# Fitting a minibinder to a bacterial cytochrome c domain

A surface that mixes oily side chains with polar groups poses a chemical problem: a binder must shield the first from water without depriving the second of hydrogen-bond partners. The site considered here, on a bacterial cytochrome c domain-containing protein, sets proline, leucine and methionine beside asparagine, serine, tyrosine and glutamine.

Target sequence: MHLKKNNFKKFALITFCLLLSACSSEPTQEITSGKQVYEARCSACHGSNLEGRVGPALDANSPAALMPDSYWIQTITMGKGSMPAQRLSDKEVKLVIEYIKSEY

Starting minibinder, 80 residues: SPERYLNPDQRQQYRLLLQMKREGEYEKQMPKFKRFMRNMERNDGRKARRFMREMMRDMREYMRMGMDEEEAFLLFMAQQ

Co-folded model of the target and the binder:
Amino acid sequence: MHLKKNNFKKFALITFCLLLSACSSEPTQEITSGKQVYEARCSACHGSNLEGRVGPALDANSPAALMPDSYWIQTITMGKGSMPAQRLSDKEVKLVIEYIKSEY
Amino acid sequence: SPERYLNPDQRQQYRLLLQMKREGEYEKQMPKFKRFMRNMERNDGRKARRFMREMMRDMREYMRMGMDEEEAFLLFMAQQ
């Protein structure tokens, strides 16, 4: 963020147009990785390493690891007990499940 | 049907477990469950014994509702 309008205006217009074009041209948009989804939406409760914190562990030795994708999808999208439903896209749900299970 | 005796959360999980049975997930779950219990017993034997007692108690109740052993097991696991 720069305060000088003349130079900033030229760079901002070019940079802004490139950024807007990138964003506008990406209905396919940057695919968020499952790790990024986990870190942004899950790790506060389940730990950065799936070890559990306020929420239960999600690692290979947890009860959740025994459950199929349909259980994970339902739990994430509808919630379960004290875990609130998560507002994630279908793609984000699949990515985060794949990430978690890749850590096993 | 067992759904008559289930609360809303259990009913949600029961419908899911029927799908899991159709997909053959029970056969995949049992080896994982044996490993899970072995690890729990190794780490905390009191916790493992409590888990088994709760499982047996809950499964007995589910089977009284008309579930078979597979369904009772899967419902118990889904509640964990």

All structures and outcomes here come from computation, and none has been measured at the bench.

At the start, the binder's helix 1 lies against the target between P68 and M78, helix 2 covers target N61, S62, P63 and L66, and helix 4 meets target L66, Y71 and K80. Each variant is built on and compared with the baseline, the best design so far. Residues belong to the binder unless marked as the target's.

## 1. E25→G

Bearing the E25→G substitution, the binder is predicted to bind the target less strongly. E25, in helix 2, only grazes target P68, and the glycine variant cannot be placed reliably on the target. Glycine's flexibility may weaken the helix, so E25 stays.

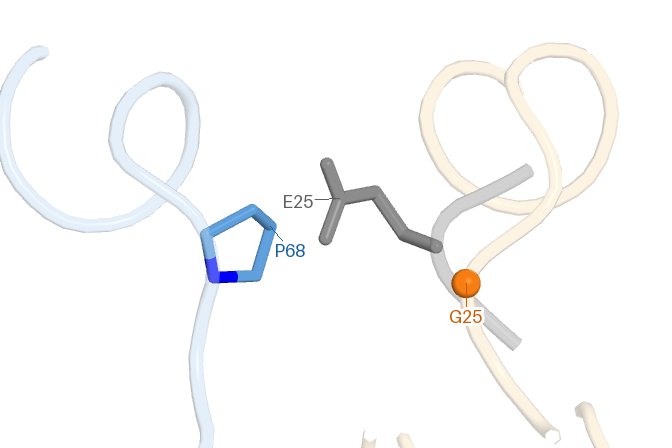
E25→G near target P68, with the old side chain in gray, the new residue in orange and the target in blue. Each close-up shows one of several predicted models, with close polar atoms joined by dashes; the description keeps to bonds found in a majority of the models.

## 2. E25→I

For the E25→I variant, we'd expect binding on par with the baseline's. Isoleucine skims target P68 much as glutamate does, which suggests that the negative charge is dispensable here. The baseline is unchanged.

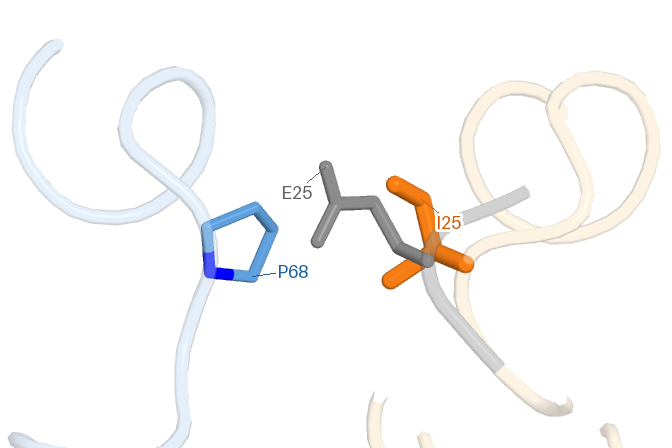
E25→I beside target P68.

## 3. F33→V

Due to F33→V, the modelled interaction is undermined. F33, in helix 2, rests against target L66, whereas the valine variant has no dependable binding arrangement. Valine may be too short to replace the ring, and it is less at home in a helix. F33 is retained.

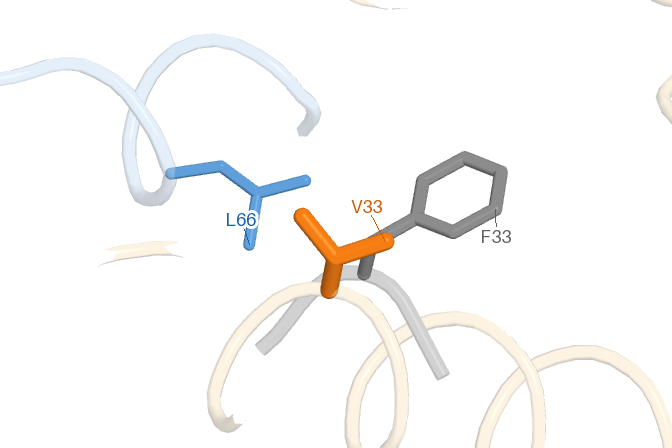
F33→V beside target L66.

## 4. N43→R + Q79→M

Bearing N43→R + Q79→M, the binder is predicted to bind far more strongly. In helix 2, N43 has no lasting contact with the target, while the longer arginine reaches target N61. In helix 4, residue 79 only brushes target K80 before and after.

The new contact is a tempting explanation, but the substitutions arrive together, so neither can claim the gain. Both enter the baseline.

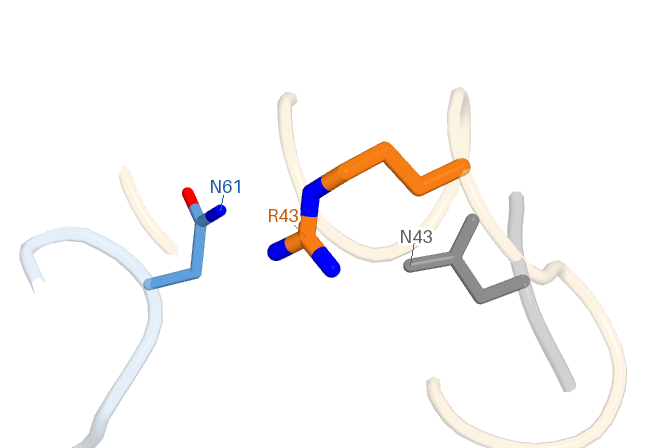
N43→R with target N61.

## 5. L16→I

For the L16→I variant, we'd expect binding to be much weaker than the baseline's. L16, in helix 1, nestles against target S70, Y71 and Q74, but isoleucine keeps only target Q74. The two side chains are isomers, so shape is the likely cause: isoleucine branches at the β-carbon, next to the backbone, and carries less bulk at its tip. L16 stays.

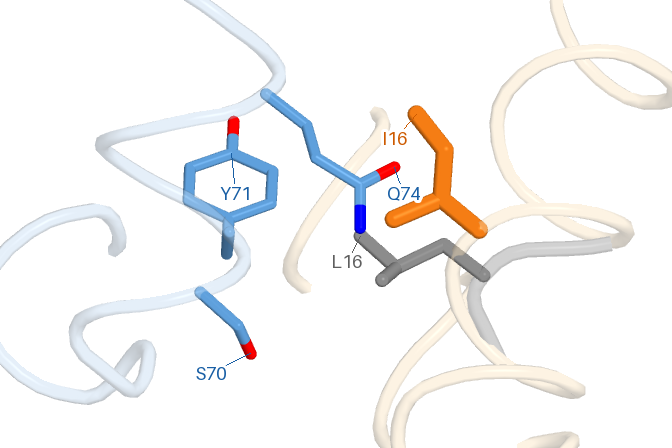
L16→I with target S70, Y71 and Q74.

## 6. E25→A + F33→W

Due to E25→A + F33→W, the computed interaction is severely undermined. In the current baseline, E25 leans on target P68, a contact that alanine gives up. Residue 33 makes only glancing contact with target L66, whichever ring it carries. The lost packing, the extra bulk of tryptophan or both could be responsible, and neither substitution is kept.

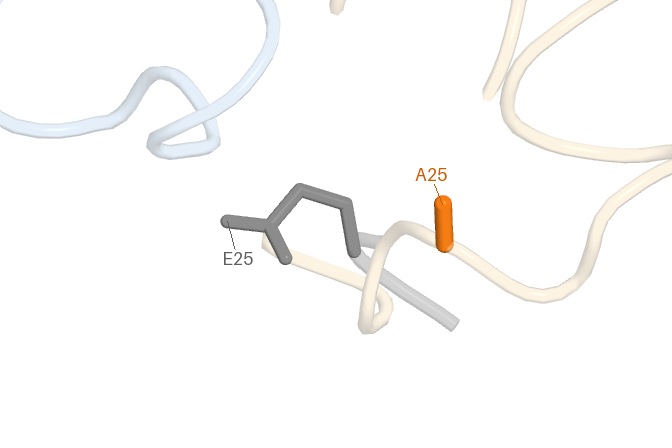
E25→A, with the old binder laid onto the new pose and no target residue close enough to draw.

## 7. L6→M

Bearing the L6→M substitution, the binder is predicted to bind more strongly. Residue 6 sits in a loop, and neither side chain engages the target consistently. Elsewhere, F33 settles back against target L66. An indirect adjustment of the binder's packing is possible, though the contacts do not show how. M6 joins the baseline.

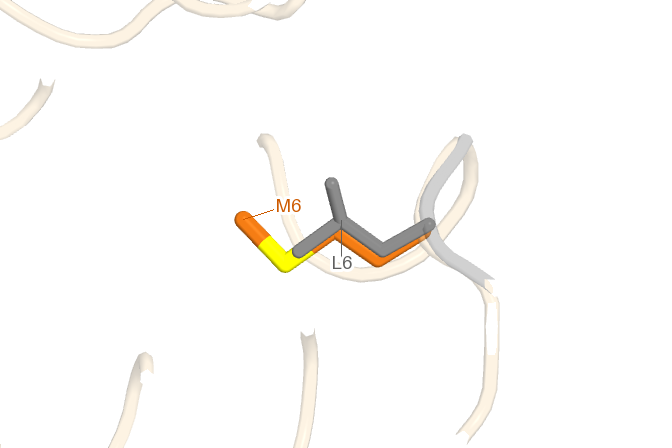
L6→M, with no target residue close enough to draw.

## 8. Q12→R + R43→K

For the Q12→R + R43→K variant, we'd expect far weaker binding. In the baseline, Q12 of helix 1 hydrogen-bonds to the backbone of target G79, while R43 lies against target N61 and hydrogen-bonds to it.

The variant's placement is too uncertain to read new contacts from. Arginine at position 12 might fit poorly or be repelled by target K80, but its effect cannot be separated from that of the lysine. The baseline stands.

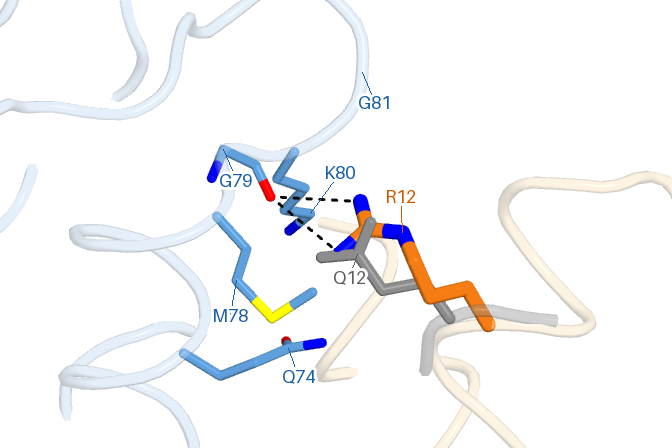
Q12→R with target Q74, M78, G79, K80 and G81.

## 9. Q29→M

Due to Q29→M, the predicted interaction is reinforced. Q29, in helix 2, hydrogen-bonds to the backbone of target L66. Methionine trades that bond for packing against target L66 and M67. A hydrogen bond must repay the cost of stripping water from its partners, so covering these oily residues with a flexible nonpolar chain is plausibly worth more. M29 is carried forward.

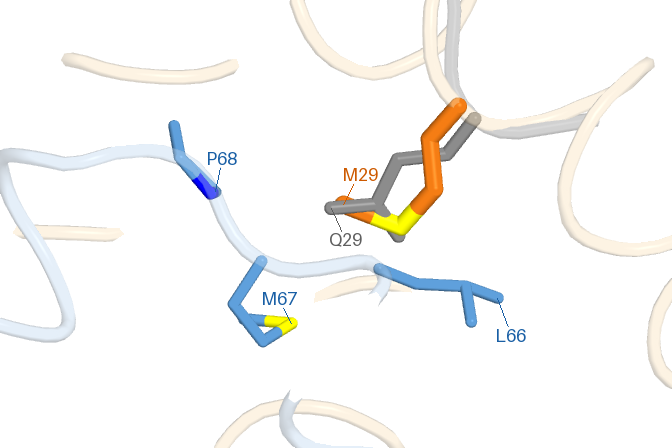
Q29→M with target L66, M67 and P68.

## 10. L16→M

Bearing L16→M, the binder is expected to bind with about the same strength. Methionine holds on to target Y71 and Q74 but lets go of target S70, and M20 slips off target M67. Since isoleucine also loses target Y71 and fares much worse, reaching that ring may be what counts. The baseline keeps L16.

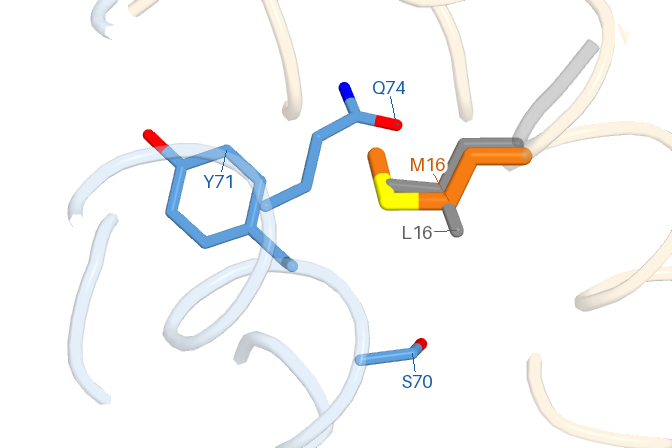
L16→M with target S70, Y71 and Q74.

## 11. M29→Y

For the M29→Y variant, we'd expect binding to be much weaker than the baseline's. Tyrosine still sits against target L66 and M67, but both M20 and M77 lose their contact with target M67. The rigid ring may disrupt a cluster to which methionine can adapt. M29 stays.

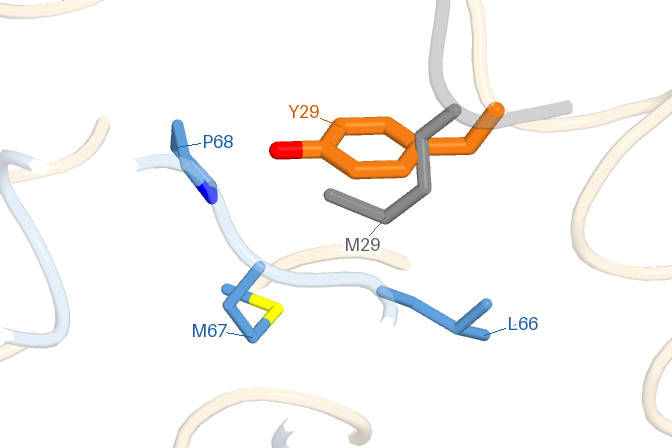
M29→Y with target L66, M67 and P68.

## 12. M77→F

With M77→F, the modelled interaction is essentially undisturbed. From helix 4, either side chain covers target P63, L66 and M67, and in the variant K32 also meets target L66. This nonpolar patch seems to accept a ring as readily as a flexible chain. Without a clear gain, M77 remains.

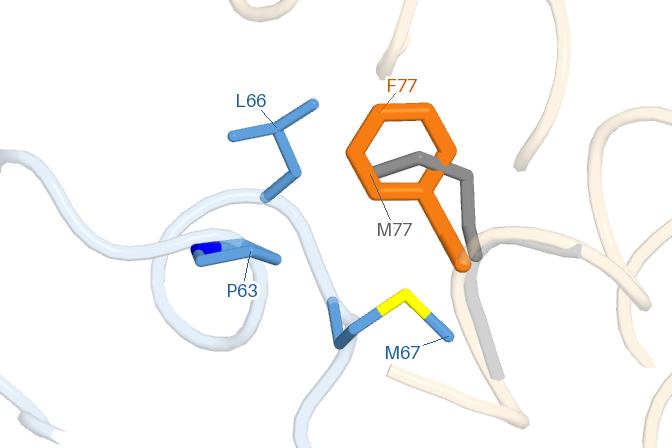
M77→F with target P63, L66 and M67.

## 13. R43→S

Bearing R43→S, the binder is predicted to bind with roughly unchanged strength. The short serine loses both the hydrogen bond and the packing with target N61, so these contacts appear to add little. The gain in variant 4 may therefore owe something to M79 or to the removal of asparagine, though neither is tested alone. R43 stays.

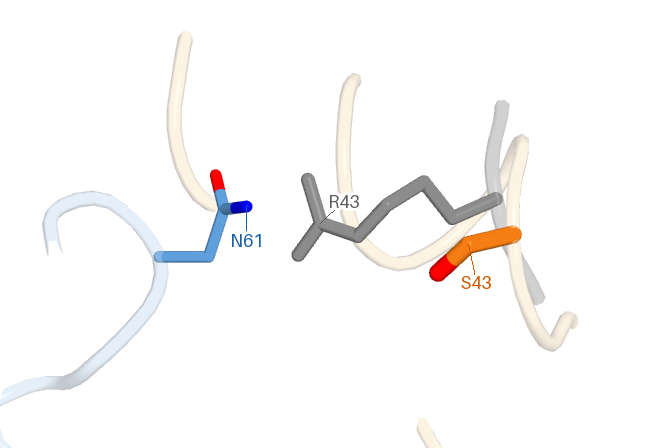
R43→S with target N61.

## 14. F36→L

For the F36→L variant, we'd expect binding comparable to the baseline's. F36, in helix 2, spans target N61, S62, P63 and L66. Leucine no longer reaches the last of these, and R43 loses its hydrogen bond to target N61. Meanwhile, K32 picks up target L66 and F51 meets target P63, which may compensate. F36 is retained.

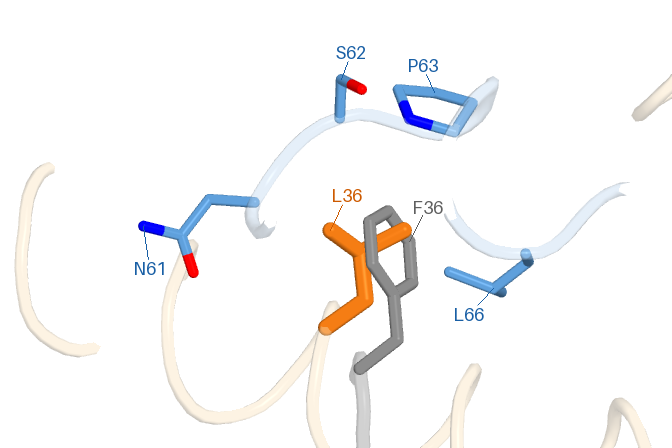
F36→L with target N61, S62, P63 and L66.

## 15. E25→D

With E25→D, the computed interaction is largely undisturbed. The shorter aspartate keeps the charge and still rests on target P68, although M29 loses touch with target M67. Position 25 seems to allow some variation in length as well as polarity. The baseline keeps E25.

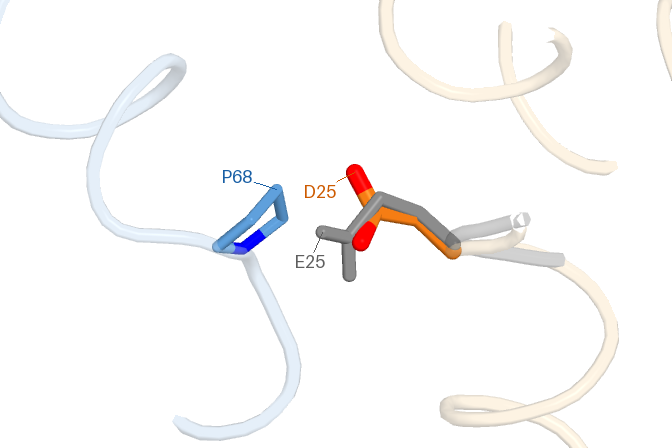
E25→D beside target P68.

## 16. M77→Y

Bearing the M77→Y substitution, the binder is predicted to bind far less strongly. Tyrosine meets target P63, L66 and M67 just as methionine does, so the contacts alone do not explain the drop. It differs from the tolerated phenylalanine only by a hydroxyl, which may be buried here without a hydrogen-bond partner or may lack room. M77 stays.

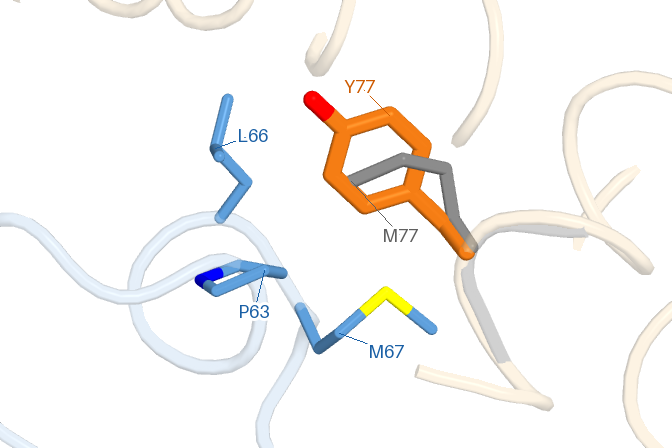
M77→Y with target P63, L66 and M67.

## 17. M29→V

For the M29→V variant, we'd expect weaker binding than the baseline's. Where methionine lies against target L66 and M67, valine merely grazes target L66 and P68. M20 also loses target M67, M77 loses target L66, and the hydrogen bond from Q13 to target Q74 disappears.

A new hydrogen bond from E25 to target S70 and contact between K32 and target L66 do not make up the difference. Valine is probably too short to fill this space, and it is not kept.

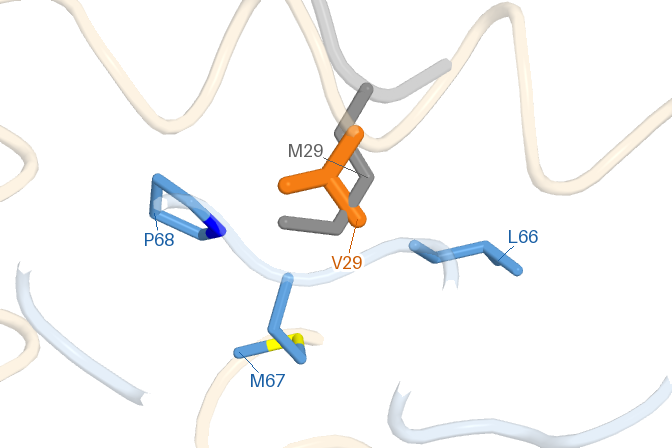
M29→V with target L66, M67 and P68.

## 18. L16→V

Due to L16→V, the predicted interaction is undermined. Valine keeps target Q74 but loses target S70 and Y71, and Q13 no longer hydrogen-bonds to target Q74. As with isoleucine, a β-branched side chain seems unable to reach the target's tyrosine. L16 remains.

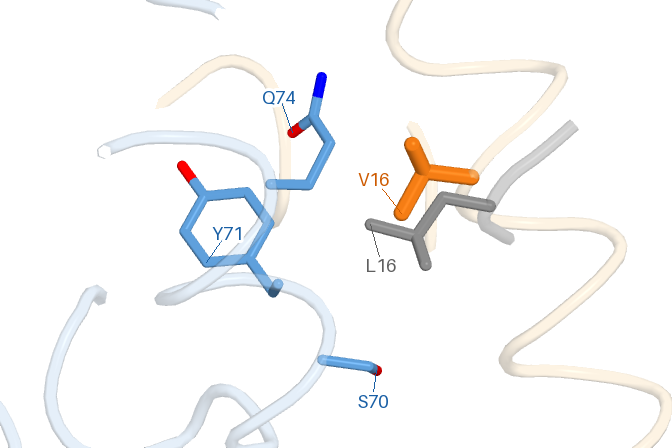
L16→V with target S70, Y71 and Q74.

## The resulting design

The best design is variant 9, which carries L6→M + Q29→M + N43→R + Q79→M. It is predicted to bind far more strongly than the starting binder, and its interface is modelled with confidence.

Final sequence: SPERYMNPDQRQQYRLLLQMKREGEYEKMMPKFKRFMRNMERRDGRKARRFMREMMRDMREYMRMGMDEEEAFLLFMAMQ

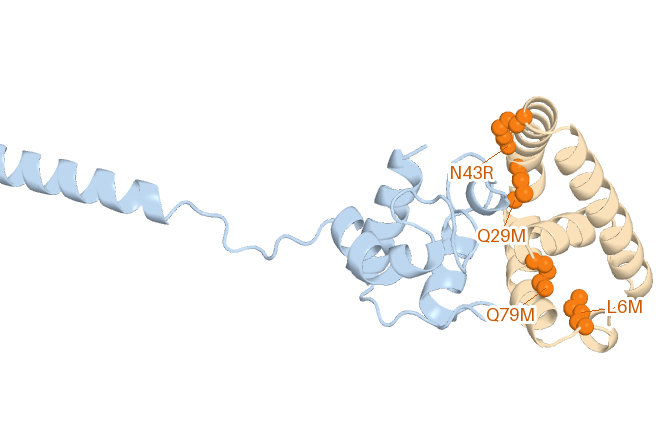
The whole final complex, with the target in pale blue, the binder in pale orange and side chains that differ from the start as orange spheres.

## What this target wants from a binder

The predictions favor a well-fitted nonpolar cover over target P63, L66, M67 and P68, supplied by M20, M29, F33, F36 and M77. Methionine is the best side chain tried at position 29. Position 77 takes methionine or phenylalanine, position 36 takes phenylalanine or leucine, and position 33 is best left as phenylalanine. Position 16 calls for leucine or methionine, both of which reach target Y71.

Hydrogen bonds surround this patch, from Q12 to the backbone of target G79, from Q13 to target Q74, and from the A78 backbone to target Y71 and K80, though their individual worth is untested. The bond from R43 to target N61 appears optional, as does the charge at position 25. Away from the interface, methionine is favored over leucine at position 6.

The predictions argue against β-branched residues at position 16, valine at 29 or 33, tyrosine at 29 or 77, and glycine at 25. They also disfavor E25→A + F33→W and Q12→R + R43→K as pairs. On this surface, a nonpolar side chain seems to pay only when its length and shape suit the space.